Client: The target is an ECF-subfamily RNA polymerase sigma-70 factor from Cyclobacteriaceae.

Target sequence: MGNRNQSPNQSTVFDQKTYRKFFEVHFNSVYKRIFFLLNNQEEAEELTQDIFIRIWNRREELSQVENWNAYLLKAATFKAIDYRRKKNDNFVYNDQLDFADEDQDEINQSTEEDRLHLLKKQIDSLPDRCQTIFKLNRYEQMSYADIAKTLDISPKTVENQIGKALKILRKNLLPQLFFGLLQIFH

Starting antibody Fv, numbered sequentially along each chain: VH: QVQLLESGGGLVQPGGSLRLSCAASGFSVGRYVMSWVRQAPGKGLEWVSGIYAVMGYTYYADSVKGRFTISRDNSKNTLYLQMNSLRAEDTAVYYCARLEFFPGGTSGLAYWGQGTLVTVSS VL: QSVLTQPPSASGTPGQRVTISCSGSSSNIGSYGVSWYQQLPGTAPKLLIYKNDERPSGVPDRFSGSKSGTSASLAISGLQSEDEADYYCSASYGSPFRGVFGGGTKLTVL

Consultant: All structures and binding changes here are predicted, not measured.

Client: Is the variant combining H:p.Tyr57Lys, H:p.Phe101Tyr and H:p.Pro103Glu predicted to bind more strongly?

Consultant: No, more weakly. Originally, H:Tyr57 rests against target Tyr19, Arg20 and Phe23, H:Phe101 against target Phe27 and Tyr31, and H:Pro103 against target Phe35. More polar side chains may suit these largely aromatic surfaces poorly, but the variant has no reliable pose, and no single substitution can be blamed.

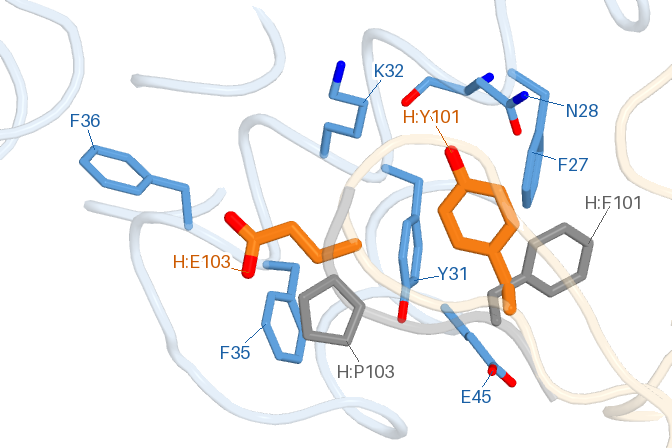
H:p.Phe101Tyr and H:p.Pro103Glu overlaid on the earlier pose, with old side chains gray, new ones orange, and target residues including Phe27, Tyr31 and Phe35 blue. These views use one predicted model apiece and draw its polar contacts as dashes; some don't hold up in repeat predictions, and the text doesn't count them.

Client: How does H:p.Tyr52Ala compare with the running best?

Consultant: Its predicted binding falls short. This CDR-H2 tyrosine lies against target Phe23, Phe27 and Gln49. Alanine probably leaves a gap there, though its placement is uncertain.

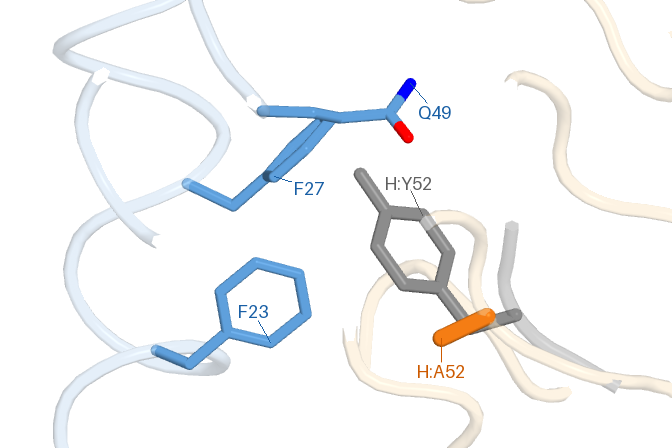
H:p.Tyr52Ala near target Phe23, Phe27 and Gln49.

Client: My colleague expects H:p.Glu100Lys to bind more poorly. Is that so?

Consultant: Yes, the prediction agrees. This CDR-H3 glutamate sits near the like charge of target Glu45, but also hydrogen-bonds to target Gln41. Losing that bond may outweigh any relief from repulsion, though no dependable pose emerges.

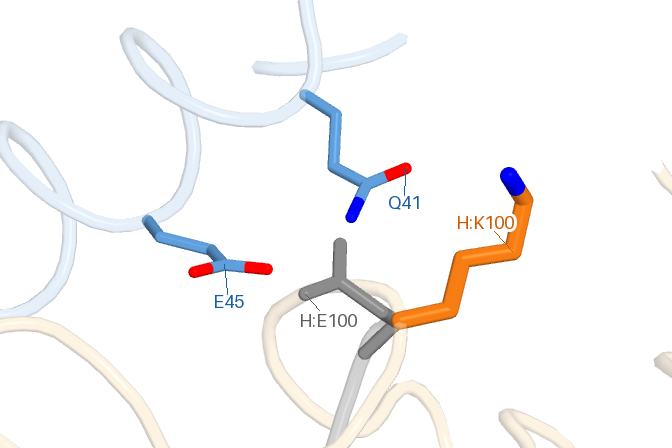
H:p.Glu100Lys overlaid on the earlier pose beside target Gln41 and Glu45.

Client: Is L:p.Phe97Tyr predicted to bind more strongly?

Consultant: No, more weakly. L:Phe97, in CDR-L3, nestles against target Phe23, Glu24 and Phe27. An added hydroxyl may be hard to accommodate there, but the new contacts are unresolved.

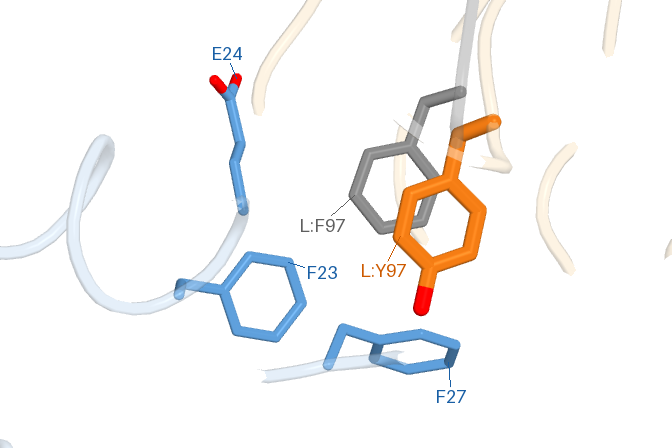
L:p.Phe97Tyr overlaid on the earlier pose beside target Phe23, Glu24 and Phe27.

Client: How does L:p.Phe97Val compare?

Consultant: It is predicted to fall short, again without a trustworthy pose. Valine is hydrophobic but perhaps too short to replace the ring.

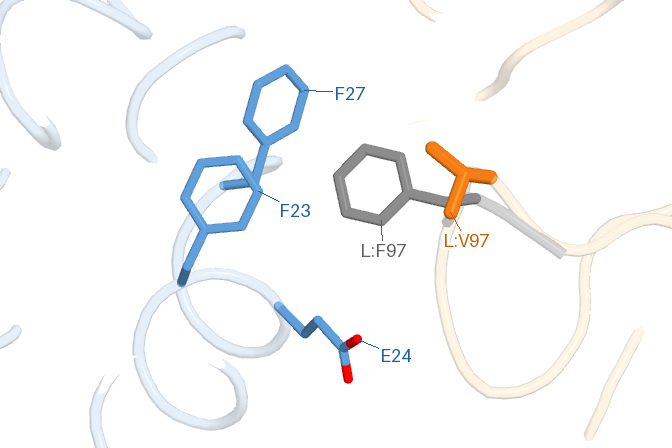
L:p.Phe97Val overlaid on the earlier pose beside target Phe23, Glu24 and Phe27.

Client: Is my colleague right to expect poorer binding from H:p.Tyr57Arg?

Consultant: Yes, as modelled. It trades a ring lying on target Tyr19, Arg20 and Phe23 for a positive charge near that arginine. Repulsion and lost packing are plausible, although the pose is uncertain.

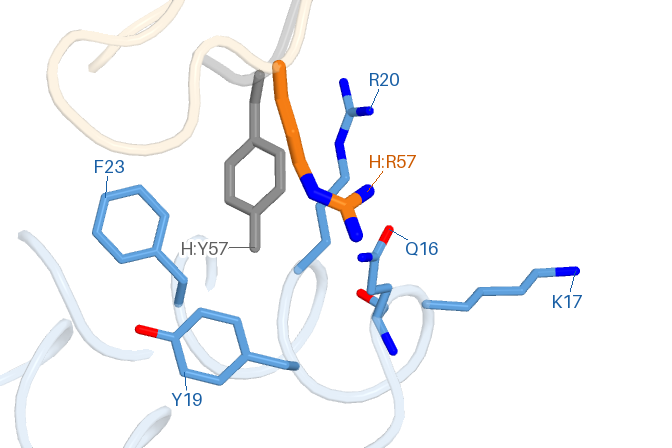
H:p.Tyr57Arg overlaid on the earlier pose beside target Tyr19, Arg20 and Phe23.

Client: Is H:p.Val54Leu predicted to bind more strongly?

Consultant: Yes, and it becomes the running best. Both side chains lie against target Gln49 and Ile53 from CDR-H2. A backbone hydrogen bond to target Gln49 disappears, as does the bond from H:Glu100 to target Gln41, so the contacts do not explain the gain.

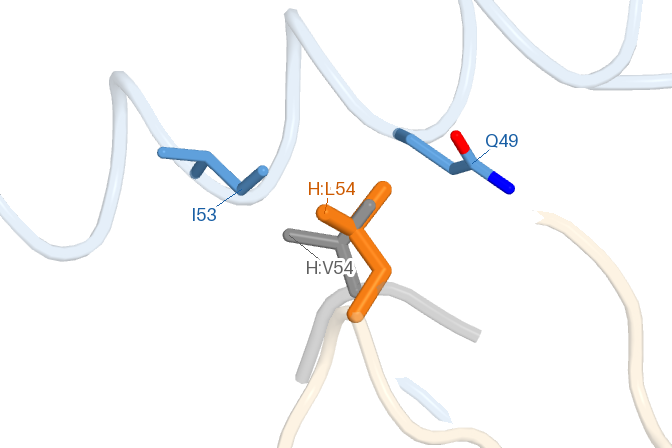
H:p.Val54Leu beside target Gln49 and Ile53.

Client: How does adding H:p.Tyr32Arg compare?

Consultant: It outperforms the running best in the prediction and is carried forward. This CDR-H1 tyrosine only grazes target Glu42 and Glu45, whereas arginine forms salt bridges with both, so complementary charge is the likely reason. H:Phe101 also gains a backbone hydrogen bond to target Gln41, while H:Met55 loses contact with target Ile53.

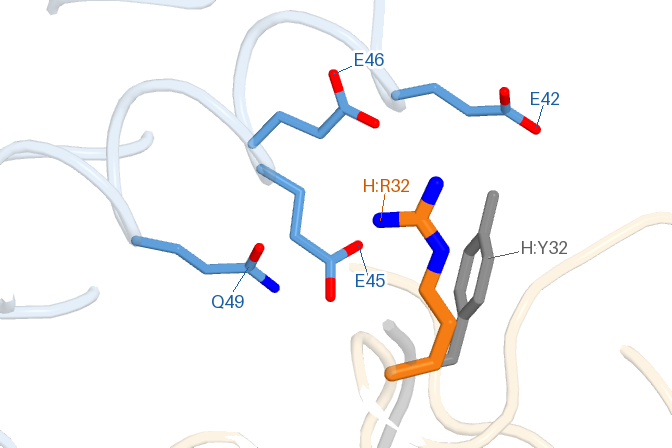
H:p.Tyr32Arg among target Glu42, Glu45, Glu46 and Gln49.

Client: My colleague expects H:p.Phe101Tyr by itself to weaken binding. Does it?

Consultant: Yes, in the prediction. Either ring contacts target Phe27, Tyr31 and Glu45, but one backbone hydrogen bond switches from target Gln41 to Glu45, and H:Gly105 loses its bond to target Asn28. The hydroxyl may unsettle CDR-H3, despite a new salt bridge from H:Arg32 to target Glu46.

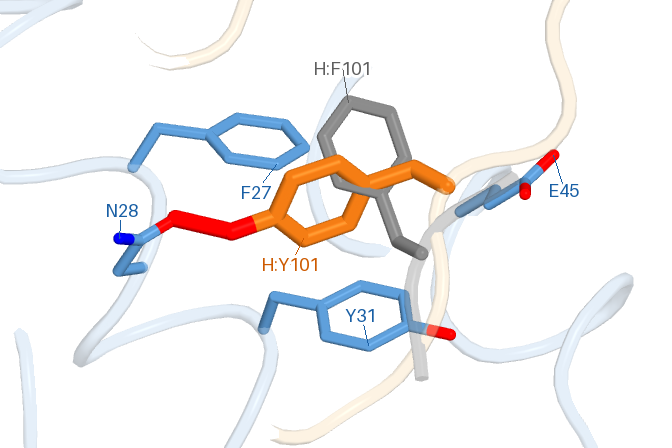
H:p.Phe101Tyr near target Phe27, Asn28, Tyr31 and Glu45.

Client: Is H:p.Leu54Ile predicted to bind more strongly?

Consultant: No, more weakly. Isoleucine still meets target Gln49 and Ile53 and restores the backbone hydrogen bond, while H:Arg98 gains a salt bridge to target Glu42. Those contacts leave the loss unexplained. Both isoleucine and valine branch next to the backbone, which may suit this loop poorly.

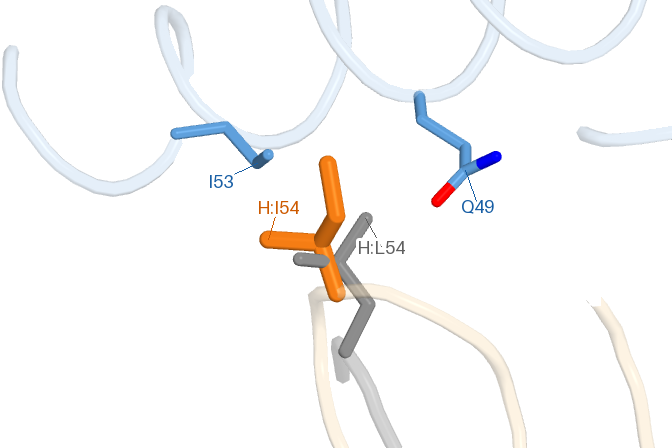
H:p.Leu54Ile beside target Gln49 and Ile53.

Client: How does L:p.Phe97Leu compare?

Consultant: It is predicted to fall far short, and cannot be placed reliably. Taken with tyrosine and valine, this suggests that target Phe23 and Phe27 favor a flat, nonpolar ring here.

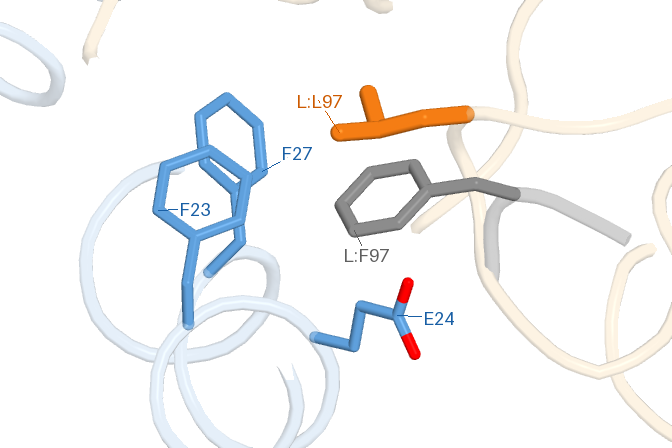
L:p.Phe97Leu near target Phe23, Glu24 and Phe27.

Client: Is my colleague right to expect poorer binding from H:p.Gly104Asp?

Consultant: No, predicted binding is stronger, and the substitution stays. Glycine and aspartate both merely brush target Lys32. Charge attraction or a stiffer CDR-H3 could help, but no new contact accounts for it.

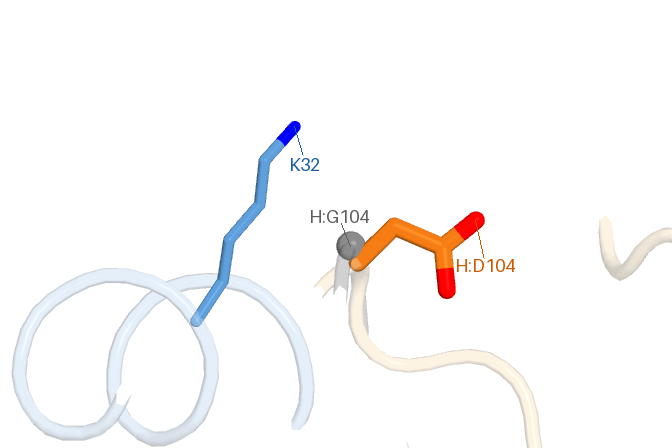
H:p.Gly104Asp near target Lys32.

Client: Is the combination of H:p.Leu54Val, H:p.Phe102Tyr and H:p.Asp104Gly predicted to bind more strongly?

Consultant: No, far more weakly. H:Val54 regains the backbone bond to target Gln49 but packs only against target Ile53. H:Tyr102 sits closer to target Gln41 than phenylalanine does, and H:Gly104 makes no lasting contact. H:Arg31 and H:Tyr52 lose hydrogen bonds to target Gln49. Undoing two earlier gains may contribute, but this trial cannot separate the three substitutions.

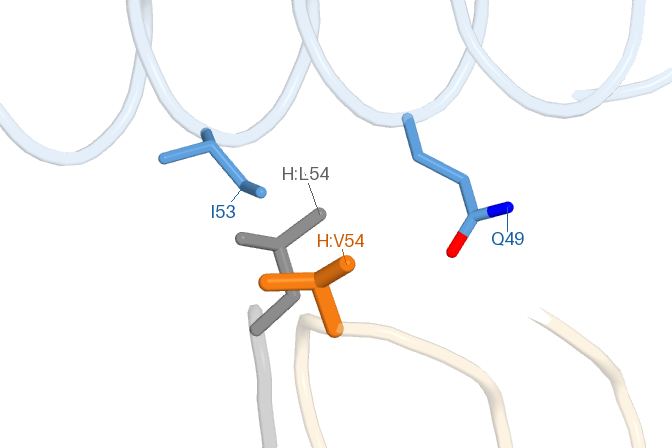
H:p.Leu54Val beside target Gln49 and Ile53.

Client: How does the variant with H:p.Leu54Gly, H:p.Tyr57Phe and H:p.Phe101Val compare?

Consultant: It is predicted to outperform the running best, and all three are kept. H:Gly54 gives up most contact with target Gln49 and Ile53. H:Phe57 adds target Tyr19 to its contacts with Arg20 and Phe23. H:Val101 stops packing against target Tyr31 and Glu45, but retains Phe27 and its backbone bond to Tyr31. H:Arg31 and H:Arg32 settle against target Glu46. Smaller side chains may allow a closer fit, though none earns individual credit.

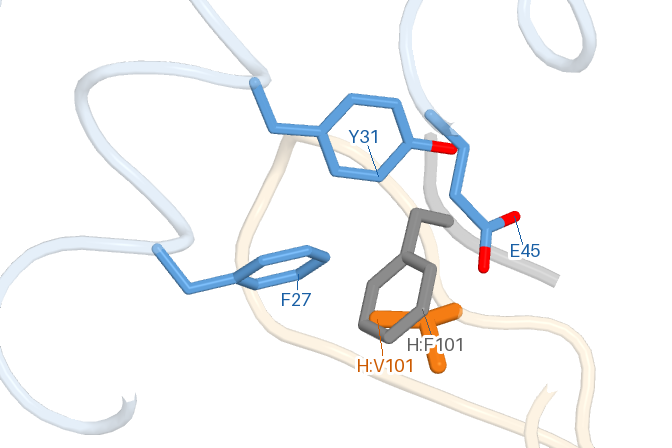
H:p.Phe101Val near target Phe27, Tyr31 and Glu45.

Client: My colleague expects H:p.Glu100Arg to bind more poorly. Is that so?

Consultant: Yes, far more poorly, as modelled. Arginine turns the repulsion with target Glu45 into a salt bridge, and H:Arg31 gains one with target Glu46. However, the hydrogen bond to target Gln41 goes, along with those from H:Arg31 and H:Tyr52 to target Gln49. A long cation here seems to disrupt more than it adds.

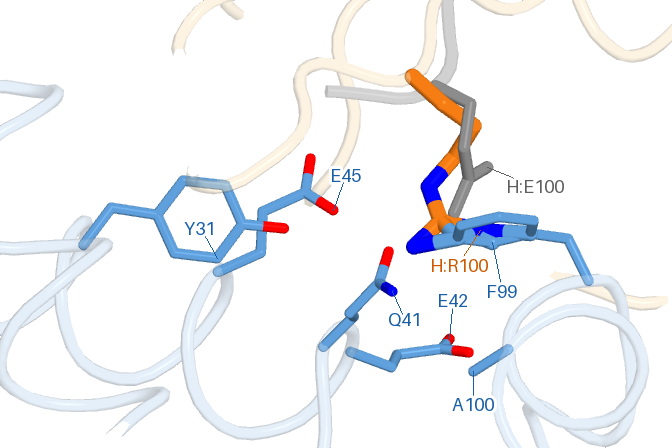
H:p.Glu100Arg near target Gln41, Glu42 and Glu45, with the old binder overlaid on the new pose.

Client: Is L:p.Ser95Arg predicted to bind more strongly?

Consultant: No, far more weakly. This CDR-L3 serine hydrogen-bonds to target Glu24, which arginine hardly reaches. The binder shifts, gaining salt bridges to target Glu45 and Glu46, but H:Arg31 and H:Tyr52 again lose hydrogen bonds to target Gln49. Arginine may be too bulky here.

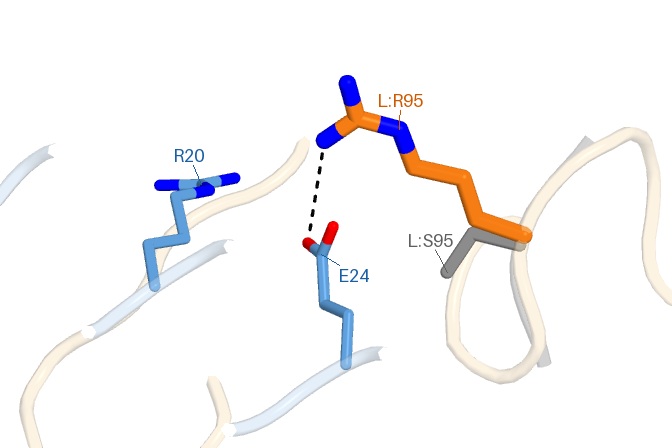
L:p.Ser95Arg near target Arg20 and Glu24, with the old binder overlaid on the new pose.

Client: Which design is best overall?

Consultant: The one carrying H:p.Tyr32Arg, H:p.Val54Gly, H:p.Tyr57Phe, H:p.Phe101Val and H:p.Gly104Asp. It is predicted to bind far better than the start, with a confidently modelled interface.

Final sequence: VH: QVQLLESGGGLVQPGGSLRLSCAASGFSVGRRVMSWVRQAPGKGLEWVSGIYAGMGFTYYADSVKGRFTISRDNSKNTLYLQMNSLRAEDTAVYYCARLEVFPDGTSGLAYWGQGTLVTVSS VL: QSVLTQPPSASGTPGQRVTISCSGSSSNIGSYGVSWYQQLPGTAPKLLIYKNDERPSGVPDRFSGSKSGTSASLAISGLQSEDEADYYCSASYGSPFRGVFGGGTKLTVL

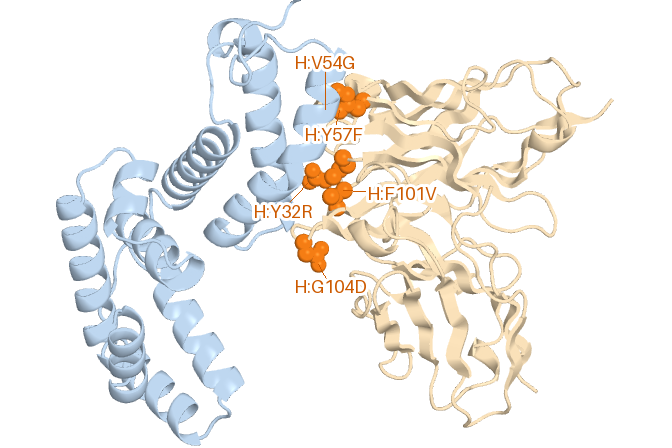
The final complex, with the target pale blue, the binder pale orange and side chains differing from the start as orange spheres.

Client: What does this target want from a binder?

Consultant: The predictions favor hydrophobic cover for its helical patch of Tyr19, Phe23, Phe27, Phe52 and Ile53. That comes from rings at H:52 and H:57, phenylalanine specifically at L:97, and H:Met55 and H:Val101. H:Pro103 covers target Tyr31 and Phe35.

They also favor arginines at H:31 and H:32, facing target Glu42, Glu46 and Asp50, and aspartate at H:104. Hydrogen bonds worth preserving join H:Arg31 and H:Tyr52 to target Gln49, H:Glu100 to target Gln41, and L:Ser95 and H:Tyr59 to target Glu24.

They disfavor valine or isoleucine at H:54, tyrosine at H:101, and positive charge at H:57, H:100 or L:95. A nearby target glutamate is not, by itself, a reason to add arginine.